Designing a minibinder against a bacterial Aha1-like domain

The chemical problem at this site is that greasy and polar groups lie close together. Tryptophan, methionine and prolines share the surface with several acidic side chains and a glycine-rich loop, so a binder has to cover nonpolar patches while paying for any water it strips from their neighbours. The target is a bacterial Activator of Hsp90 ATPase homologue 1/2-like C-terminal domain-containing protein, and the binder is a 76-residue minibinder with three helices.

Target sequence: MTRQHSTQPDPKLDLVLERTIDVPPALVWQAWTQPEHIKHWLTPAPWQTVRCDVDLRPGGRFRFVMRSPEGEEHTHDCCYLEIVEGSRLVWTNALLPGFRPAGGGGDVPAFTAVIRIEPHDQGTRYTATAMHGTQAGCRQHSDMGFHDGWGAALDQLVAHARNMQQAS

Starting binder: MTREEKIRRVKKLIFRQMEIRKMIFESQMSRPGLSDEEKEEILEKFIEAIEKLFRILKEVLKSDEKMDEYLEGYLQ

Computed backbone of the complex, before any changes:
């Protein structure tokens, strides 16, 4: 049942990926918040995350650079909004670090992401919500493959988290 | 924005969306243990997604109003 969070998603403005995964919440949190881990899963292979900068505080930088197999690089410079240790991470591409409004020219619709990490049995109930300011942005994010792309990244996060367990 | 600038911007955005679809396709096709049927399904979904994006491009470029509506999704 998806009624864990207090606000119902708006189907015209929000895209939601929800999964029950068999890795502990603490590892999901580490995978999301430590640059050395983010670089392993954030970009669906065979693309790569070649740089990741994390300043984990409200207004802090969440910056990453994706590189295509052909060598083309795409920079995403984002801003953290809310951090609840181990359970909730909120960030946006609509603001620069320090909460300054982002300029135009981006190649992804503007959104705010809410990542919720909740204990569920021996694993995690994982919810990623992308909230948009317009129906056009929401449709565009869906048309470019939000569910498949963020799902592929989550599969990589789970695989990475399992490796973290085995190495410990 | 001039009409020419809108056209360039819309094209750039939609082609970027196609590139993201290609990234997803490559990721899905790289998974181990795929049957021939699963590979075909992944390919068909990719083709359908690209065809839809071309249809959107053609429709959006028909008028300034459609381009303006499309651009509302992005920061300007």
């Amino acid at each position: 049942m998806t009624r864990q969070h207090s606000t119902q998603p708006d189907p015209k403005l929000d895209l939601v990926l929800e999964r029950t995964i068999d890795v502990p919440p603490a590892l999901v949190w580490q995978a999301w918040t430590q640059p050395e881990h983010i670089k392993h899963w954030l970009t669906p292979a065979p693309w790569q995350t070649v740089r990741c900068d994390v300043d984990l505080r409200p207004g802090g930088r969440f910056r990453f650079v994706m590189r295509s197999p052909e060598g083309e690089e795409h920079t995403h410079d984002c801003c953290y909004l809310e951090i609840v240790e181990g359970s909730r991470l909120v960030w946006t591409n609509a603001l620069l670090p320090g909460f300054r409004p982002a300029g135009g020219g981006g190649d992804v619709p503007a959104f705010t992401a809410v990542i919720r990490i909740e204990p569920h049995d021996q694993g995690t109930r994982y919810t990623a919500t992308a909230m948009h300011g317009t129906q056009a942005g929401c449709r565009q994010h869906s048309d470019m493959g939000f569910h498949d792309g963020w799902g592929a990244a989550l599969d990589q996060l789970v695989a990475h988290a399992r490796n973290m367990q085995q190495a410990s | 924005m001039t009409r020419e600038e809108k056209i360039r911007r819309v094209k750039k955005l939609i082609f970027r969306q196609m590139e993201i679809r290609k990234m997803i396709f490559e990721s899905q096709m790289s998974r181990p243990g795929l049957s021939d049927e699963e590979k075909e399904e992944i390919l068909e979904k990719f083709i359908e997604a690209i065809e839809k994006l071309f249809r959107i491009l053609k429709e959006v470029l028909k008028s300034d109003e459609k381009m303006d509506e499309y651009l509302e999704g992005y920061l300007q």

All structures and effects on binding described here are computed, not measured. Each candidate is a single edit to the working design, meaning the best one so far, and is ranked against it.

The first candidate, E19R in binder helix 1, ranks far lower. Binder Glu19 lies against target Trp47, close to the like charge of target Glu72. Reversing the charge should relieve that repulsion, but arginine finds no stable partner. The binder's tail also loses contact with target Ala102 and Gly104, and new packing at target Gly145 and Asp143 does not compensate. Losing Trp47 may cost more than the repulsion does.

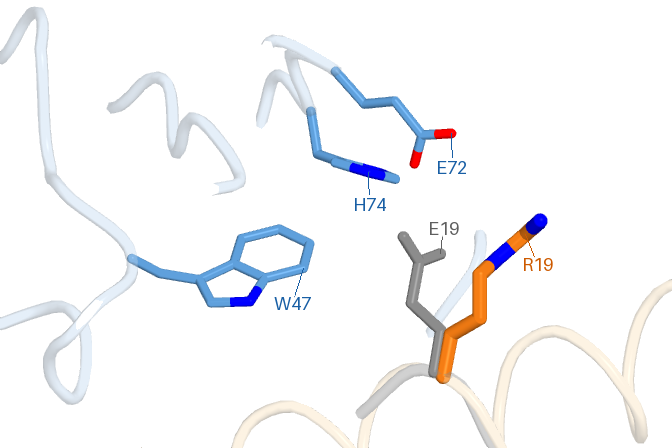
E19R beside target Trp47, Glu72 and His74, with the old side chain in gray, the new one in orange and target residues in blue. Each close-up shows one of several predicted models, with close polar atoms joined by dashes; the text goes by what most predictions agree on, which may be fewer bonds.

E19A also ranks far lower than the starting design. Alanine removes the charge without adding bulk, and it too gives up target Trp47, this time with no other contacts changing. Both edits suggest that covering the tryptophan matters here, something glutamate can do with its methylene groups.

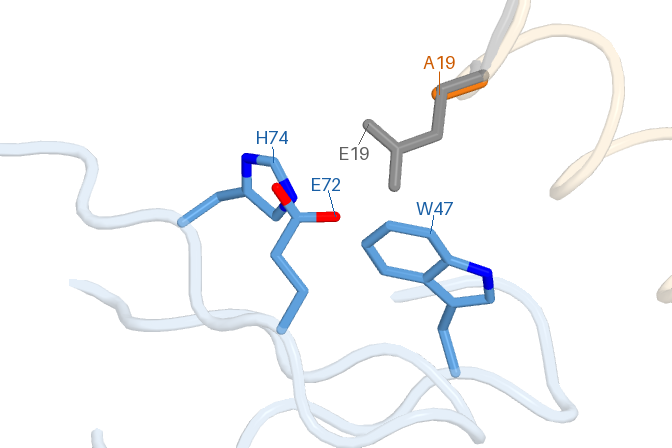
E19A with target Trp47, Glu72 and His74.

One helical turn earlier, R16E ranks lower. Binder Arg16 rests against target His74 and Asp107, hydrogen bonding to the first and forming a salt bridge with the second. Glutamate loses His74 and puts a negative charge beside Asp107, which probably hurts. Binder Lys12 takes over the salt bridge, but binder Leu13 comes away from Asp107 and binder Glu19 from target Trp47.

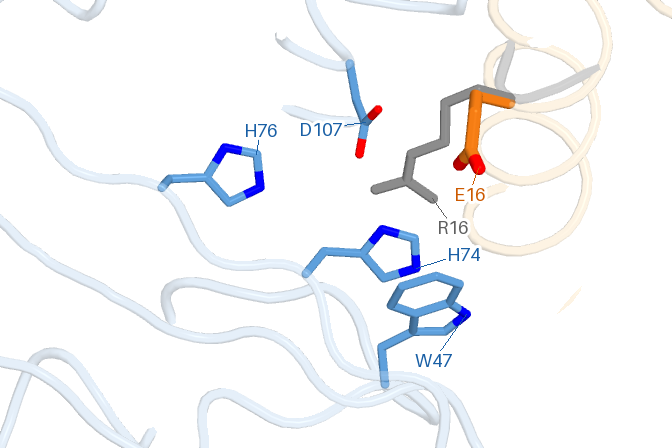
R16E with target Trp47, His74, His76 and Asp107.

In helix 3, E69Y leaves the ranking about the same. Binder Glu69 only grazes target Ala136 and Arg139, whereas tyrosine settles against Ala136. Elsewhere, the salt bridge from binder Lys22 to target Glu70 disappears. The exchange brings no net benefit, and the starting sequence remains the working design.

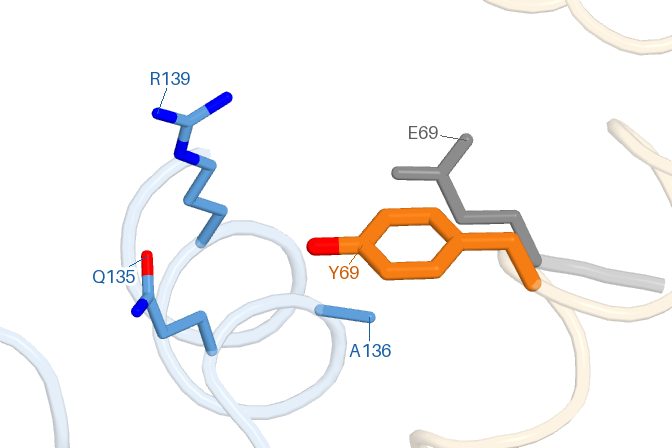
E69Y with target Gln135, Ala136 and Arg139.

With R9L, near the start of helix 1, the candidate ranks far lower. Binder Arg9 reaches the glycine-rich loop, lying against target Gly105 and hydrogen bonding to the backbone of Gly106. Leucine is shorter, has no side-chain donor and makes no lasting contact. The binder's C-terminal end also rearranges, gaining contacts with target Thr134 and Gly105 while losing Ala102 and Ala110. A run of glycines offers mainly backbone, which likely suits a long hydrogen-bond donor better than a hydrocarbon.

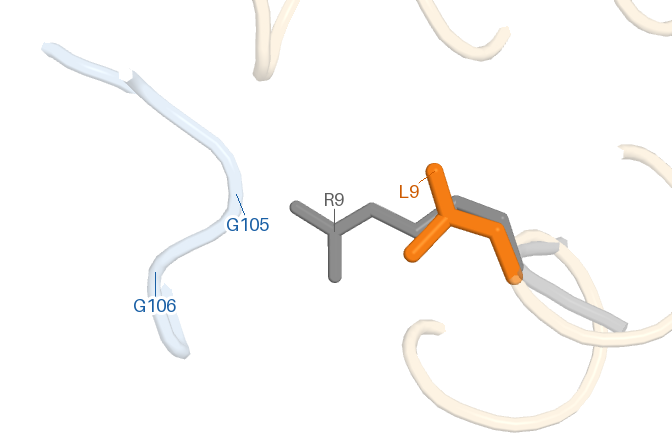
R9L with target Gly105 and Gly106.

At the other end of helix 1, S27N ranks higher. Binder Ser27 already touches target Pro44 and hydrogen bonds to the backbone of Ala45. Asparagine keeps both interactions, packs against Ala45 and adds a hydrogen bond to target Gln156. Its amide reaches farther than a hydroxyl and has separate donor and acceptor groups, which plausibly gives a closer fit to this loop. S27N is carried into the working design.

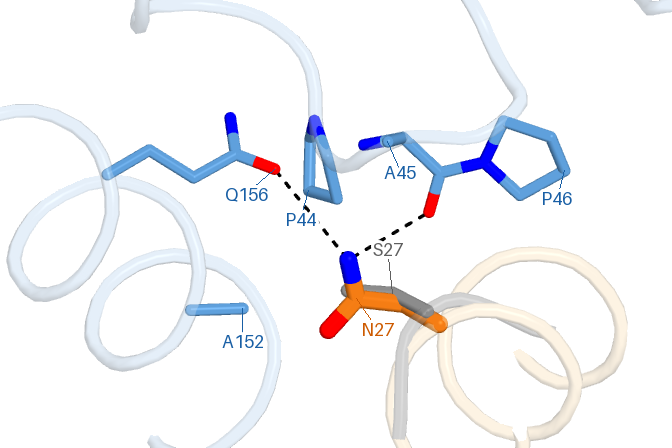
S27N with target Pro44, Ala45, Pro46, Ala152 and Gln156.

On that background, L13I ranks lower. Binder Leu13, in helix 1, only brushes target Gly106 and Asp107, and isoleucine holds no steady contact. In the tail, binder Tyr74 shifts from target Asp107 to Gly106, binder Leu75 picks up target Gly103, and binder Gln76 loses its backbone hydrogen bond to target Gly104. Branching closer to the backbone may alter how the helix and tail meet this loop, though the direct contacts explain little. Leucine stays.

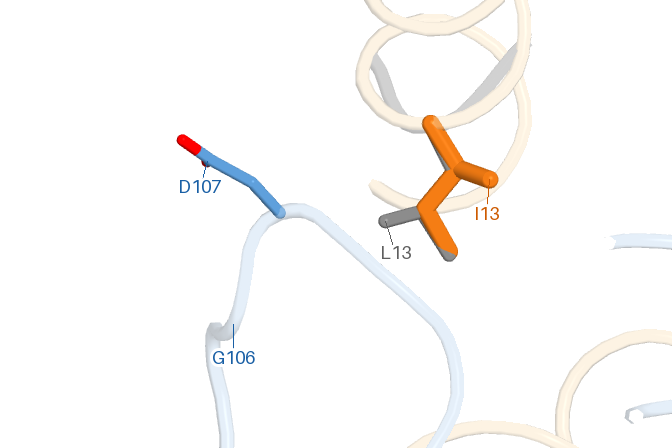
L13I with target Gly106 and Asp107.

E69Y, now tried alongside Asn27, again ranks about level. In this working design binder Glu69 forms a salt bridge with target Arg139, and tyrosine trades it for packing against Ala136. The two interactions appear to be of similar value, and the edit is not kept.

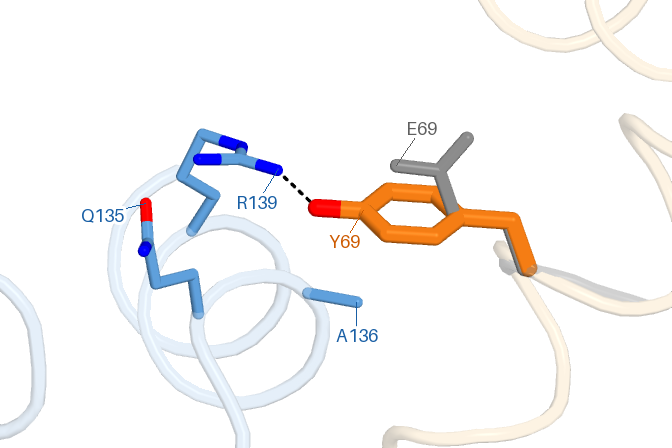
E69Y with nearby target residues Gln135, Ala136 and Arg139.

E26L makes no real difference to the ranking. Binder Glu26, late in helix 1, leans on target Pro46, and leucine does the same. A greasier side chain might seem a natural partner for a proline ring, but it reaches nothing new, and glutamate stays.

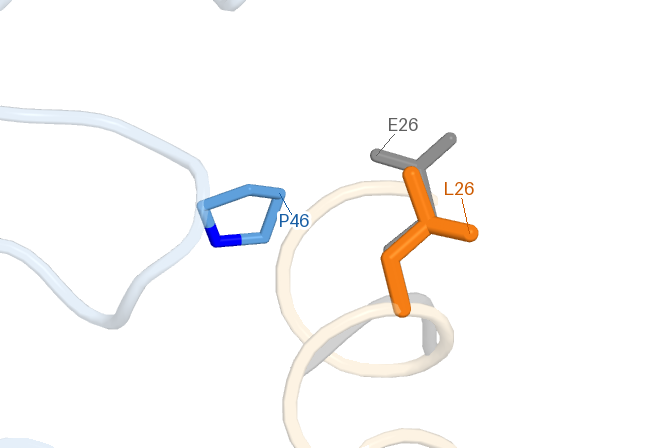
E26L beside target Pro46.

The next candidate, R16F, ranks higher. Phenylalanine gives up arginine's hydrogen bond to target His74 and its salt bridge with Asp107, yet still lies against both residues and also reaches target Met144. Binder Ile20 now contacts target Trp47 as binder Glu19 leaves it, and binder Asn27 loses its packing against target Pro44.

The likely lesson is that this spot rewards nonpolar coverage more than charge pairing. An aromatic ring can fit between histidine and methionine without the cost of dehydrating a charge, which is also consistent with glutamate faring poorly here. R16F joins S27N in the working design.

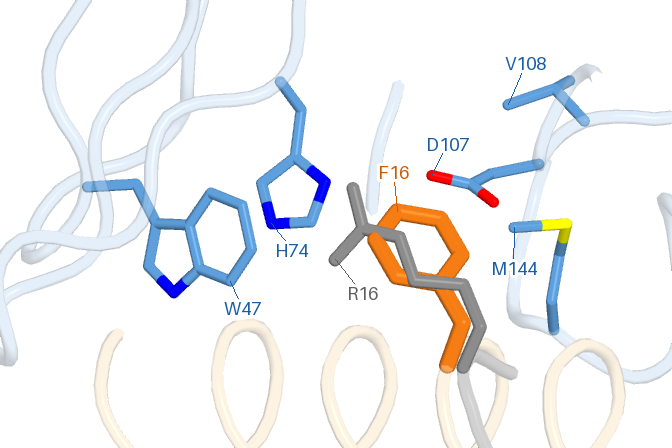
R16F with target Trp47, His74, Asp107, Val108 and Met144.

E26S ranks about the same as this new working design. Even the small serine maintains the contact with target Pro46, so neither the length nor the charge of binder Glu26 seems necessary. The edit is not carried forward.

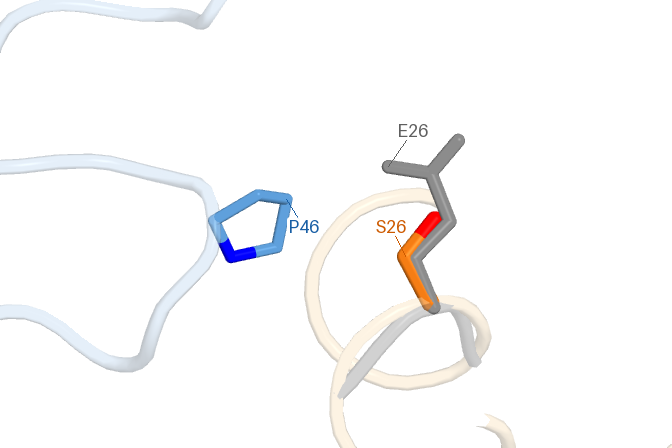
E26S beside target Pro46.

The ranking is also essentially unchanged by E72D, in helix 3. Binder Glu72 makes only glancing contact with target Thr134, as does the shorter aspartate. Shortening an acid at the rim of the interface probably changes little that the target can sense, and glutamate is retained.

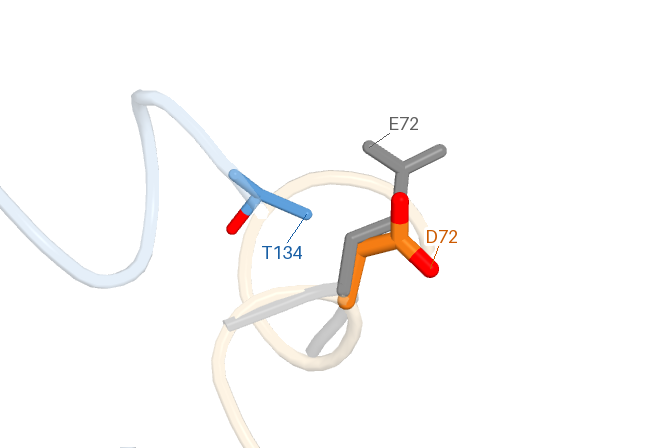
The binder edit E72D beside target Thr134.

N27I ranks far lower. Binder Asn27 sits against target Ala45 and hydrogen bonds to its backbone, while isoleucine cannot make that bond and touches target Pro44 instead. The losses spread, with binder Ile20 leaving target Trp47, binder Glu26 leaving target Pro46, and binder Gln76 losing its backbone bond to target Gly104. A branched hydrocarbon beside polar backbone may disturb the seating of the whole helix.

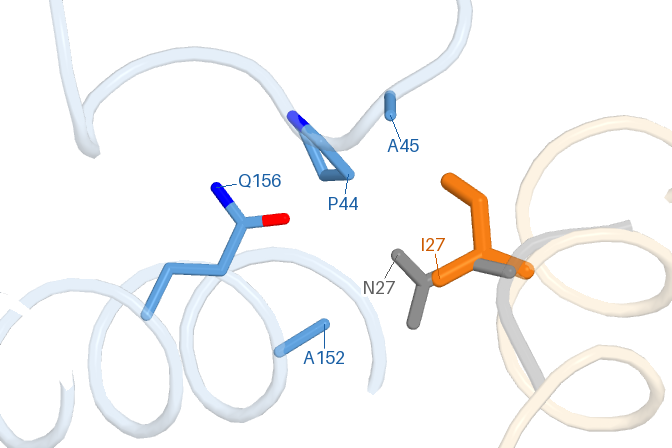
N27I with target Pro44, Ala45, Ala152 and Gln156.

N27A ranks lower as well, though by less. Alanine only skims target Pro44, Ala45 and Pro46. The hydrogen bond to Ala45 is gone, as are the contacts of binder Ile20 with target Trp47 and binder Gln76 with target Gly104. Since serine and asparagine both bond to Ala45, the simplest reading is that this position needs a donor, and that isoleucine adds awkward bulk to the cost of losing one. Asparagine stays.

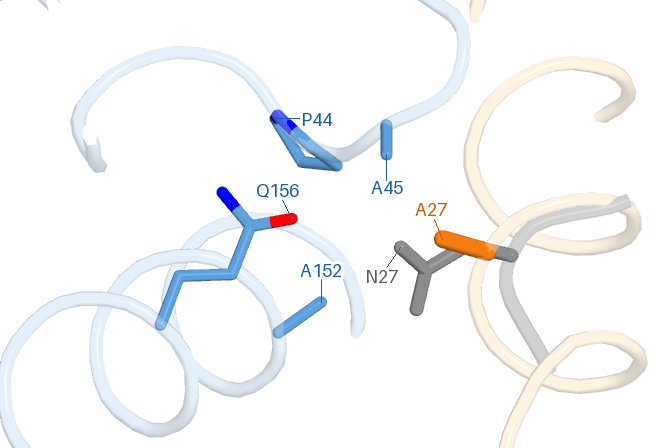
N27A with target Pro44, Ala45, Ala152 and Gln156.

E26D ranks on a par with the working design. Aspartate keeps the contact with target Pro46, while binder Glu19 returns to target Trp47 and comes near the like charge of target Glu70. Those changes may offset each other or simply be minor. The edit is not adopted.

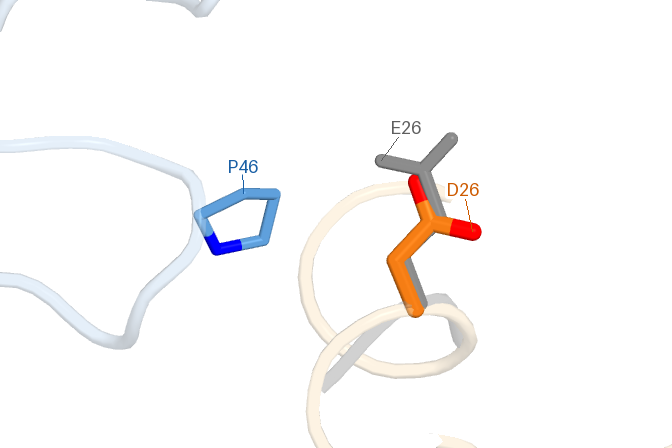
E26D beside target Pro46.

The best design overall carries R16F and S27N. It ranks far higher than the start, and its interface is predicted with confidence.

Final binder: MTREEKIRRVKKLIFFQMEIRKMIFENQMSRPGLSDEEKEEILEKFIEAIEKLFRILKEVLKSDEKMDEYLEGYLQ

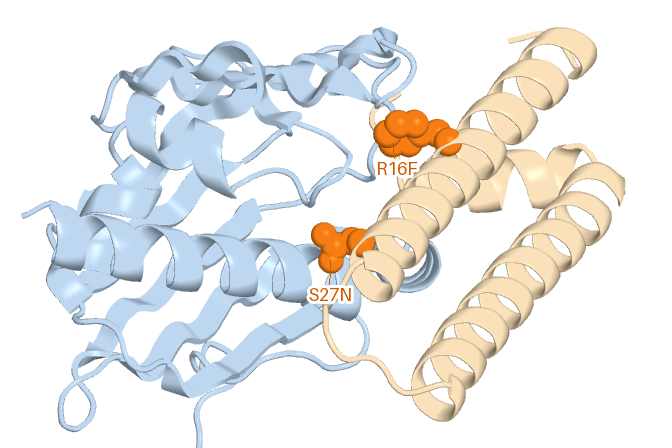
The final complex, with the target in pale blue, the binder in pale orange and the R16F and S27N side chains as orange spheres.

The predictions favor a binder whose first helix presents a nonpolar middle with a hydrogen-bond donor at each end. In the middle, binder Phe16 covers target His74, Asp107 and Met144, while binder Ile20 and Met23 cover target Trp47. At the ends, the long Arg9 reaches the backbone of target Gly106 and the compact Asn27 that of target Ala45. The bond from Asn27 to target Gln156 does not persist in the final model, so Ala45 looks like the more dependable partner.

The modelled interface also includes salt bridges from binder Lys45 and Lys52 to target Asp148 and Asp143, respectively, and the binder's tail, Tyr74 to Gln76, lying along the glycine-rich loop. No edit tests those positions. Binder positions 26, 69 and 72 tolerate the substitutions tried but gain nothing from them.

For predicted binding, the things to avoid are an acid at binder position 16, nonpolar replacements for the donors at 9 and 27, and isoleucine at 13. Replacing binder Glu19 just to remove a like-charge pair is also disfavored, at least in the starting design, where it helps cover target Trp47.